Substitutions in a minibinder against a bacterial cupin domain-containing protein

The target is a cupin domain-containing protein from bacteria.

Target sequence: MKFRTQIYEVISWEQEIQNGINITKKIENAYAKEVCITMSKDSFMKDHKAPFDITIQVLKGSIDFGVLNQQILLKSLDSISLKANEIHNLLALEDSIVRLTLYKQDSLERVESVLKS

Starting binder sequence: MTVREHFDRLSDRNRSLARYFARFLLRNGPGSAKTEHAAAVLAAARAFARRNLGVGMLSREEAEDLLR

The predicted pose of the binder on its target:
């Protein structure tokens, strides 16, 4: 029986928050894509929806999260899960790092398109 | 320029944000910053109005107009 060595990559979610909104894919595995969204203070992702369920977690900062005519404060370490097709928006109340978890079949291109206008 | 005239010249993204703040103000009123969350949103709304709409804050009438 041979000894087996495994090498694990540590993915850092520390990321410089540049002016505006920046989107970076951090992890992709068999079931999910993990996306880093940085949002400078007062930046805004307008109303949009995803074709699959998503989970959003604030890693740093705070977000005014709009869904179903509600505004929900998400502080550092808070998460919210949405079903497919639920319209939502995000306003950064301070410089923020957001983790977005997508189904594998969802696309980063869709998320990037929210920023075009 | 009026608030409407400023609004009409904004990008799509900034028009969306202006409407977002307008909805917030109508739901919560200008004197309803009773939580830290509401106070932070009102501060963002004031900064936006000064930078983009030519006023210190949207009035109720102006907010209603932008949502028409």
């Amino acid at each position: 029986m041979k000894f087996r060595t495994q090498i694990y990559e540590v993915i850092s979610w520390e990321q410089e928050i540049q002016n505006g909104i920046n989107i970076t894919k951090k992890i992709e595995n068999a079931y999910a894509k993990e996306v880093c969204i940085t949002m400078s203070k007062d930046s805004f992702m307008k109303d949009h929806k995803a074709p699959f369920d998503i989970t959003i977690q604030v890693l740093k900062g705070s977000i005014d999260f709009g869904v179903l005519n509600q505004q929900i404060l998400l502080k550092s370490l808070d998460s919210i899960s949405l079903k497919a097709n639920e319209i939502h928006n995000l306003l950064a109340l301070e410089d923020s790092i957001v983790r977005l978890t997508l189904y594998k079949q969802d696309s980063l291109e869709r998320v990037e398109s929210v920023l075009k206008s | 320029m009026t608030v409407r005239e400023h609004f009409d010249r904004l990008s799509d993204r900034n028009r969306s944000l202006a409407r977002y703040f307008a909805r917030f103000l109508l739901r919560n009123g200008p004197g309803s910053a009773k939580t830290e969350h509401a106070a932070a949103v009102l501060a963002a709304a004031r900064a936006f109005a000064r930078r983009n709409l030519g006023v210190g804050m949207l009035s109720r009438e102006e907010a209603e107009d932008l949502l028409r």

Every structure and effect described here comes from computed predictions, not from measurement.

1. What happens with R13N, which replaces a long, charged arginine in helix 2 of the binder with a short, neutral asparagine? Result: Predicted affinity rises sharply over the starting design. R13 only grazes the target's F44, L115 and S117, whereas N13 forms a hydrogen bond to the backbone of F44. The short amide probably suits this spot because it can meet the target's main chain without a long, flexible side chain having to be fixed in place. This variant becomes the parent sequence, the best design so far, on which the next substitution is made.

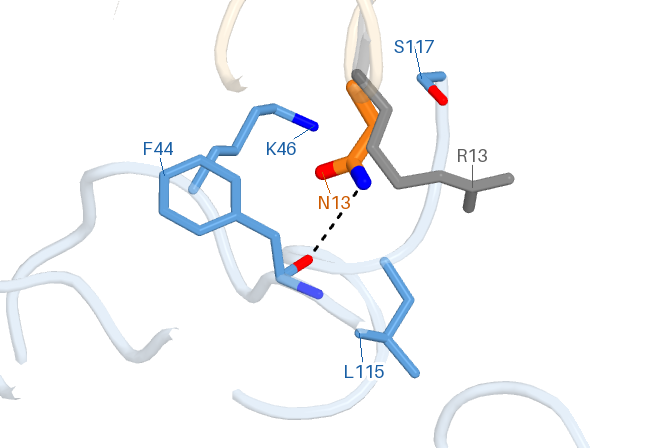
R13N, with the old side chain in gray, the new one in orange, and target residues F44, K46, L115 and S117 in blue. Throughout, dashed lines are the polar contacts of just the one model drawn; the discussion ignores those that don't recur across predictions.

2. How does the binder fare with H37Q, a change from histidine to glutamine in helix 3? Result: It ranks far lower than the parent sequence. H37 does two jobs, hydrogen-bonding to the target's D64 while resting against its strand residues Q71, I72 and L73. Q37 keeps the hydrogen bond but packs only against L73, and the binder's Y20 also loses its packing with target Q71. The flat ring seems to provide a fit that a flexible amide cannot, so H37 stays.

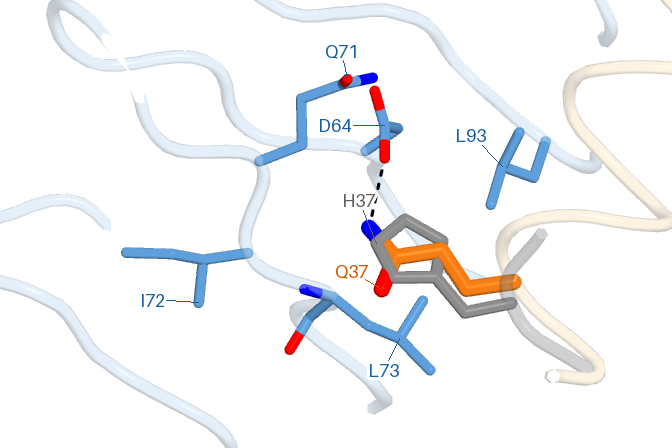
H37Q, shown with target residues D64, Q71, I72, L73 and L93.

3. What is the effect of F21Y, which adds a hydroxyl to an aromatic ring in helix 2? Result: The substitution is predicted to be deleterious. Both rings lie against the target's L91, so the contacts do not explain the difference. One possibility is that the hydroxyl sits near a nonpolar surface without a hydrogen-bonding partner. The parent sequence is unchanged.

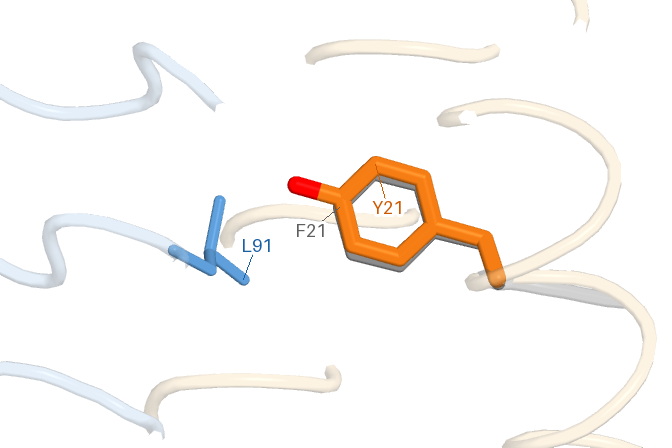
F21Y beside the target's L91.

4. What does A40I do, putting a branched isoleucine in place of a small alanine in helix 3? Result: Computed binding goes down steeply. A40 sits against the target's L93, and I40 touches the same residue without adding a partner. The contacts give no clear cause, though a side chain that branches right beside the backbone may fit awkwardly on this face of the helix. A40 is retained.

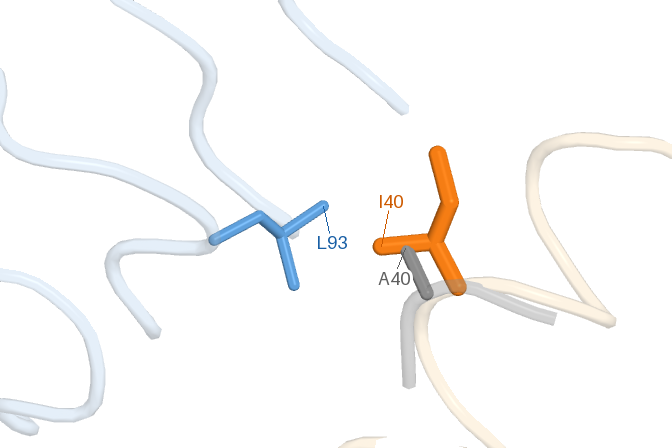
A40I next to target residue L93.

5. How does H37R, which places a positively charged arginine in helix 3, compare with the parent sequence? Result: Predicted affinity falls. R37 forms a salt bridge with the target's D64 and packs against D64 and L73, but it gives up the histidine's contacts with Q71 and I72. Elsewhere, binder D12 parts from target S117, and binder V41 from target D64. The charge pair apparently does not repay the lost packing, and H37 is kept.

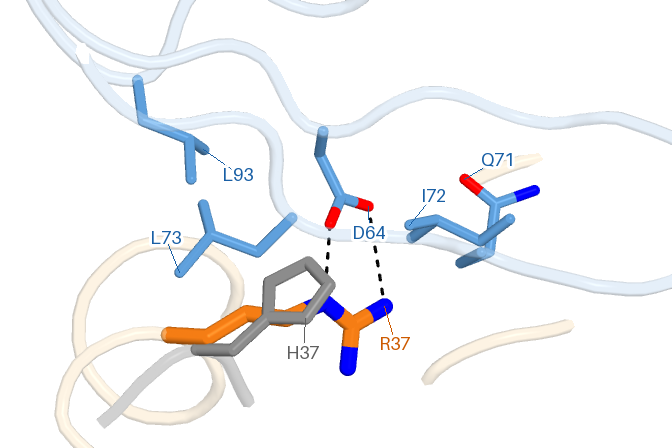
H37R among target residues D64, Q71, I72, L73 and L93.

6. What follows from F21L, which trades the aromatic ring in helix 2 for a smaller aliphatic side chain? Result: The substitution is predicted to boost binding. F21 rests against the target's L91, while L21 hardly reaches it, so no new contact accounts for the gain. A less bulky residue here may let the surrounding interface settle more comfortably. L21 joins N13 in the parent sequence.

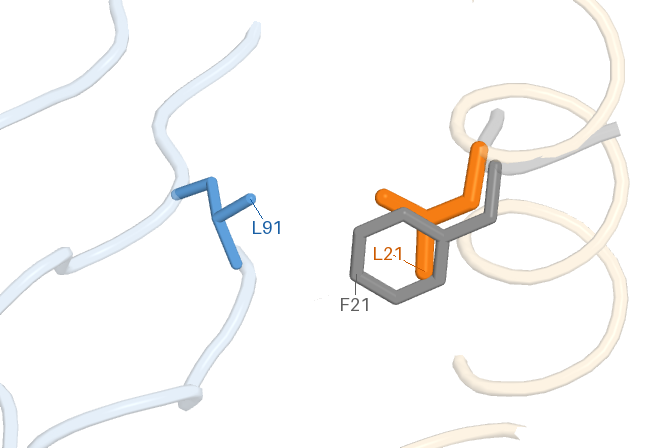
F21L, drawn with the target's L91.

7. Where does L21M rank, with a longer, unbranched methionine at the same position? Result: It ranks lower than the parent sequence. M21 restores the packing against target L91 that leucine mostly lacks. Phenylalanine, tyrosine and methionine all make this contact and all trail leucine, which suggests that a compact side chain matters more here than reaching L91. L21 remains.

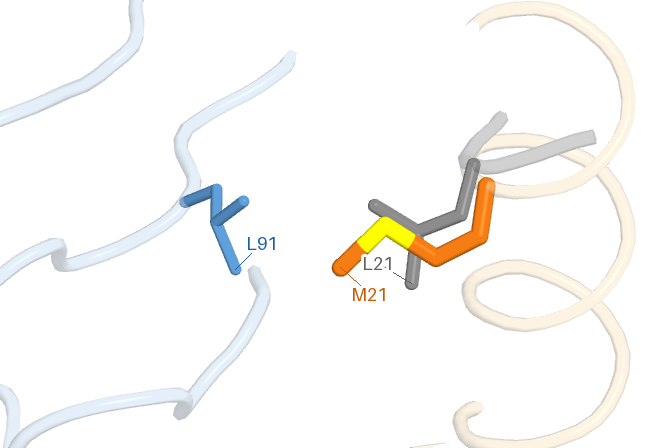
L21M alongside target residue L91.

8. What comes of S16F, which exchanges a small polar serine in helix 2 for phenylalanine? Result: Computed binding goes down. S16 touches the target's K46, and F16 spreads across F44, K46 and D47. The binder's N13 also gains packing with target K46 and a hydrogen bond to its backbone. These added contacts do not explain the decline, but a nonpolar ring may be a poor neighbor for the charged loop residues K46 and D47. The substitution is dropped.

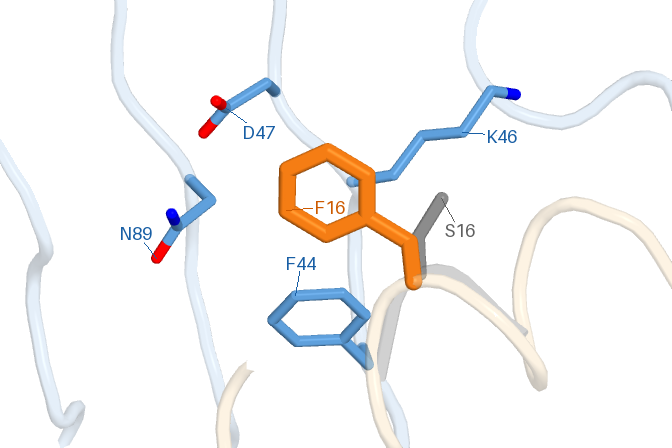
S16F with target residues F44, K46, D47 and N89.

9. How does the design respond to A40L, which brings a leucine into helix 3? Result: The change is predicted to be neutral. Like alanine, L40 packs against the target's L93. Binder L17 gains a contact with target L91, while binder S16 loses its contact with target K46. Since leucine and isoleucine are the same size, the large penalty in step 4 probably reflects shape more than bulk. The parent sequence keeps A40.

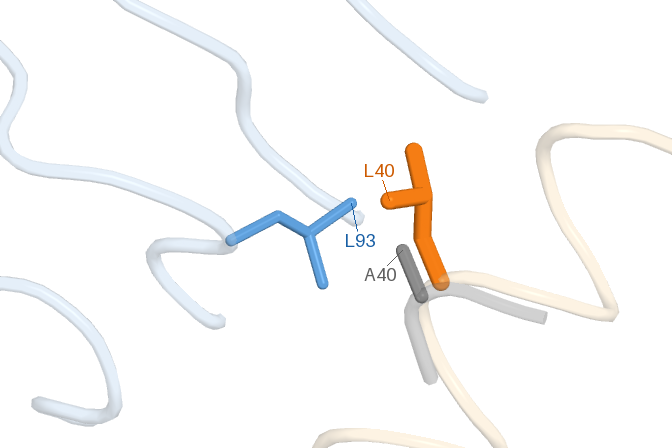
A40L beside the target's L93.

10. What happens when A44M lengthens an alanine one turn farther along helix 3 into methionine? Result: Predicted affinity falls by a wide margin. A44 only brushes the target's D42 and L91, whereas M44 packs against both. The binder's H37 adds packing with target D64, but its A40 comes away from target L93. The longer side chain may act as a wedge that shifts the helix, and it is not carried forward.

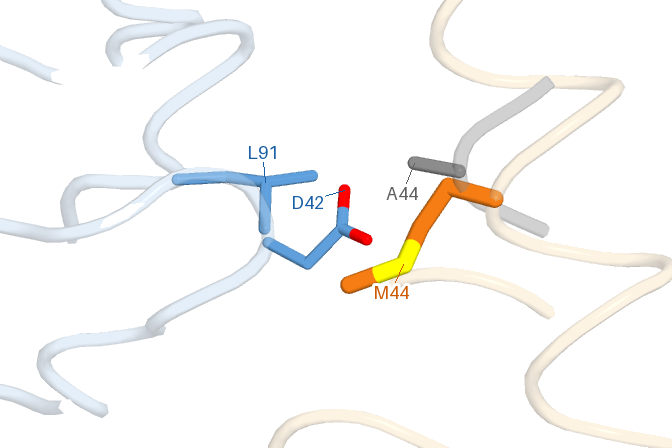
A44M, shown with target residues D42 and L91.

11. What is the effect of L17V, which shortens a leucine in helix 2 to valine? Result: It is predicted to be strongly deleterious. L17 lies against the ring of the target's F44. The valine variant cannot be placed on the target with confidence, so its contacts are unknown. Valine has less reach than leucine and is less favorable in a helix, and either could contribute. L17 stays.

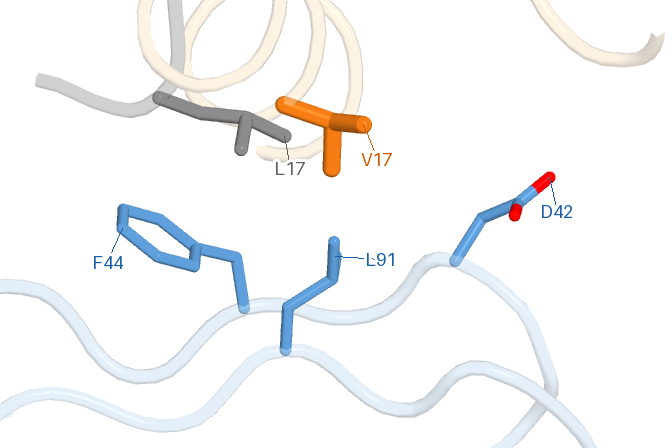
The site of L17V, with target residues D42, F44 and L91.

12. How does L17H fare, with a polar ring at that same position? Result: The substitution is predicted to diminish binding. H17 still meets the target's F44, as leucine does, but the binder's S16 loses touch with target K46. Histidine is probably a poorer partner for the nonpolar F44, because shielding its ring nitrogens from water has a cost. The parent sequence again retains L17.

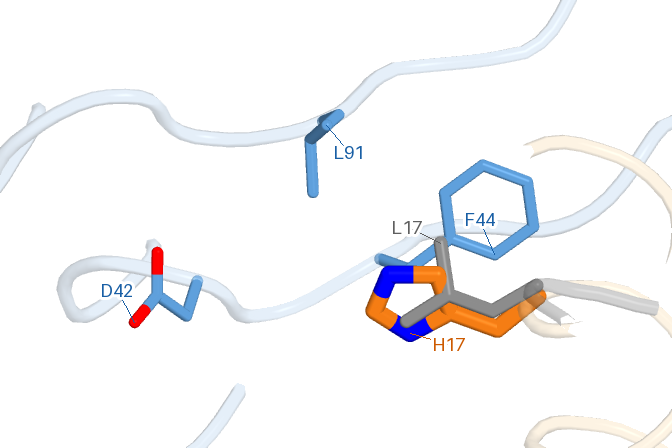
L17H near the target's D42, F44 and L91.

13. What does S11Y do, placing a large tyrosine in the binder loop just before helix 2? Result: The variant ranks far lower. S11 makes only glancing contact with the target's S117, and with Y11 no reliable bound arrangement emerges, leaving no new contacts to interpret. The ring might crowd the target or disturb the start of the helix, where serine often serves as a cap. S11 is kept.

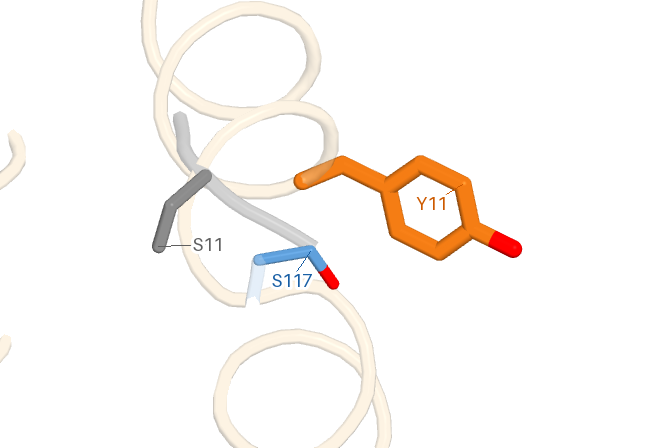
S11Y laid onto the pose of the parent sequence, with target residue S117.

14. Where does V41L rank, with a slightly longer hydrophobic side chain in helix 3? Result: It ranks about level with the parent sequence. Valine and leucine both pack against the target's D64. Elsewhere, binder N13 gains a hydrogen bond to the backbone of target K46, binder L17 reaches target L91, and binder E36 forms a salt bridge with target K75, while binder S16 separates from K46. These shifts bring no net predicted benefit, so V41 remains.

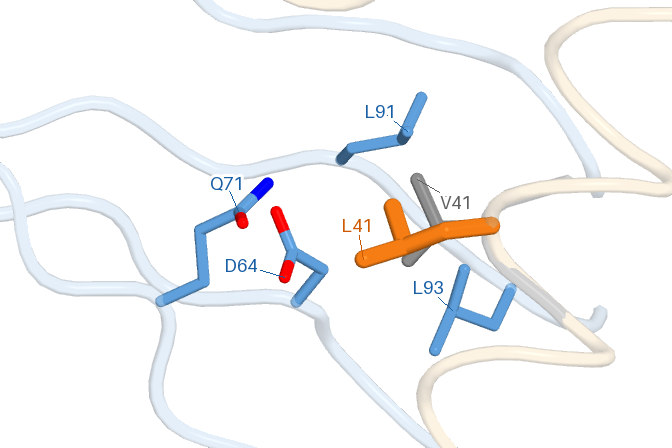
V41L among target residues D64, Q71, L91 and L93.

15. What follows from S16Q, which extends the serine in helix 2 to a longer polar glutamine? Result: Computed binding goes up. Q16 keeps the packing against the target's K46 and adds a hydrogen bond to the backbone of D47. The binder's N13 now packs against target K46, bonds to its backbone, and makes a backbone-to-backbone hydrogen bond with target S117, although binder Y20 loses its hydrogen bond to target Q71. Glutamine appears to combine the reach that serine lacks with the polar tip that phenylalanine lacks. Q16 enters the parent sequence.

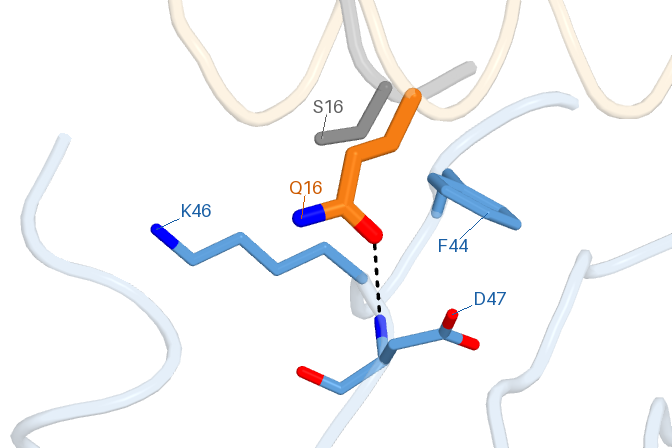
S16Q, drawn with target residues F44, K46 and D47.

16. How does the binder respond to L17W, which sets a bulky tryptophan into helix 2? Result: Predicted affinity falls sharply. In the parent sequence, L17 rests against the target's F44 and L91. W17 keeps both contacts and adds a hydrogen bond to the backbone of target D42. However, the binder's Y20 loses its packing with target D64 and N89, even as it regains the hydrogen bond to Q71. The large ring plausibly displaces this neighbor one helical turn away, and L17 is retained.

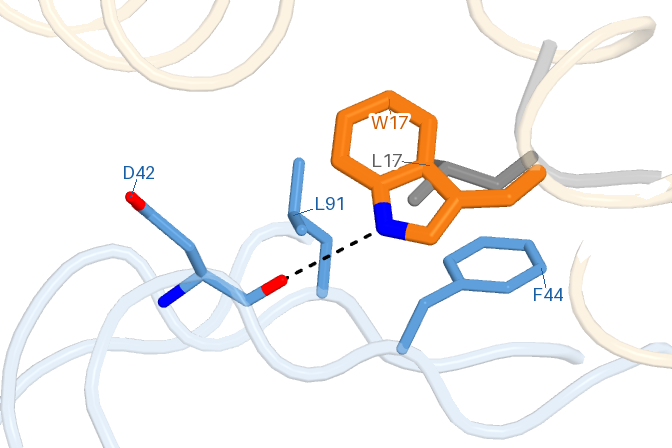
L17W with the target's D42, F44 and L91.

The best design overall is the variant from step 15, which carries R13N, S16Q and F21L. It ranks far higher than the starting design, and its interface is predicted with confidence.

Final binder sequence: MTVREHFDRLSDNNRQLARYLARFLLRNGPGSAKTEHAAAVLAAARAFARRNLGVGMLSREEAEDLLR

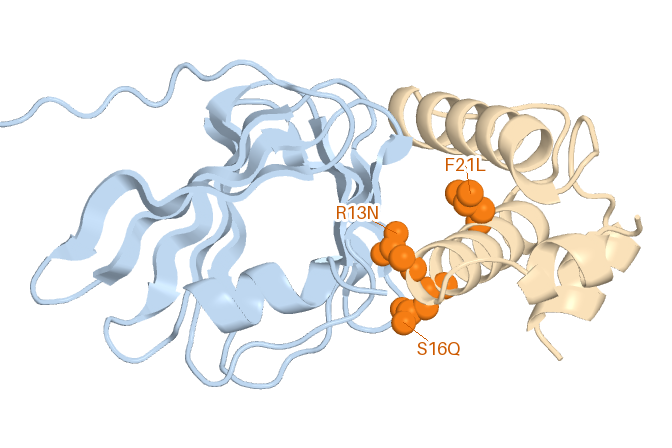
The whole final complex, with the target in pale blue, the binder in pale orange, and the side chains changed by R13N, S16Q and F21L as orange spheres.

Against this target, the predictions favor an interface carried by helices 2 and 3. On helix 2, they favor neutral amides that bond to the target's backbone: asparagine at position 13 for F44 and K46, and glutamine at 16 for D47. Position 17 does best with leucine, a medium-sized nonpolar partner for target F44 and L91. Leucine also leads at 21, despite making little contact. On helix 3, histidine is preferred at 37, where it combines a hydrogen bond to target D64 with packing along Q71, I72 and L73. Alanine at 40 and valine at 41 suffice against target L93 and D64, respectively, and leucine is tolerated at either position.

In the final model, binder Y20 also hydrogen-bonds to target D64 and lies against D64, Q71 and N89, while binder D12 and E36 form salt bridges with target K46 and K75. No step varies these three binder residues, so their importance is inferred from contacts alone.

The predictions disfavor valine, histidine or tryptophan at binder position 17, glutamine or arginine at 37, isoleucine at 40, methionine at 21 or 44, and the aromatic rings tried at 11, 16 and 21. On the whole, they favor modestly sized side chains with well-placed hydrogen bonds over bulky ones that simply touch more of the target.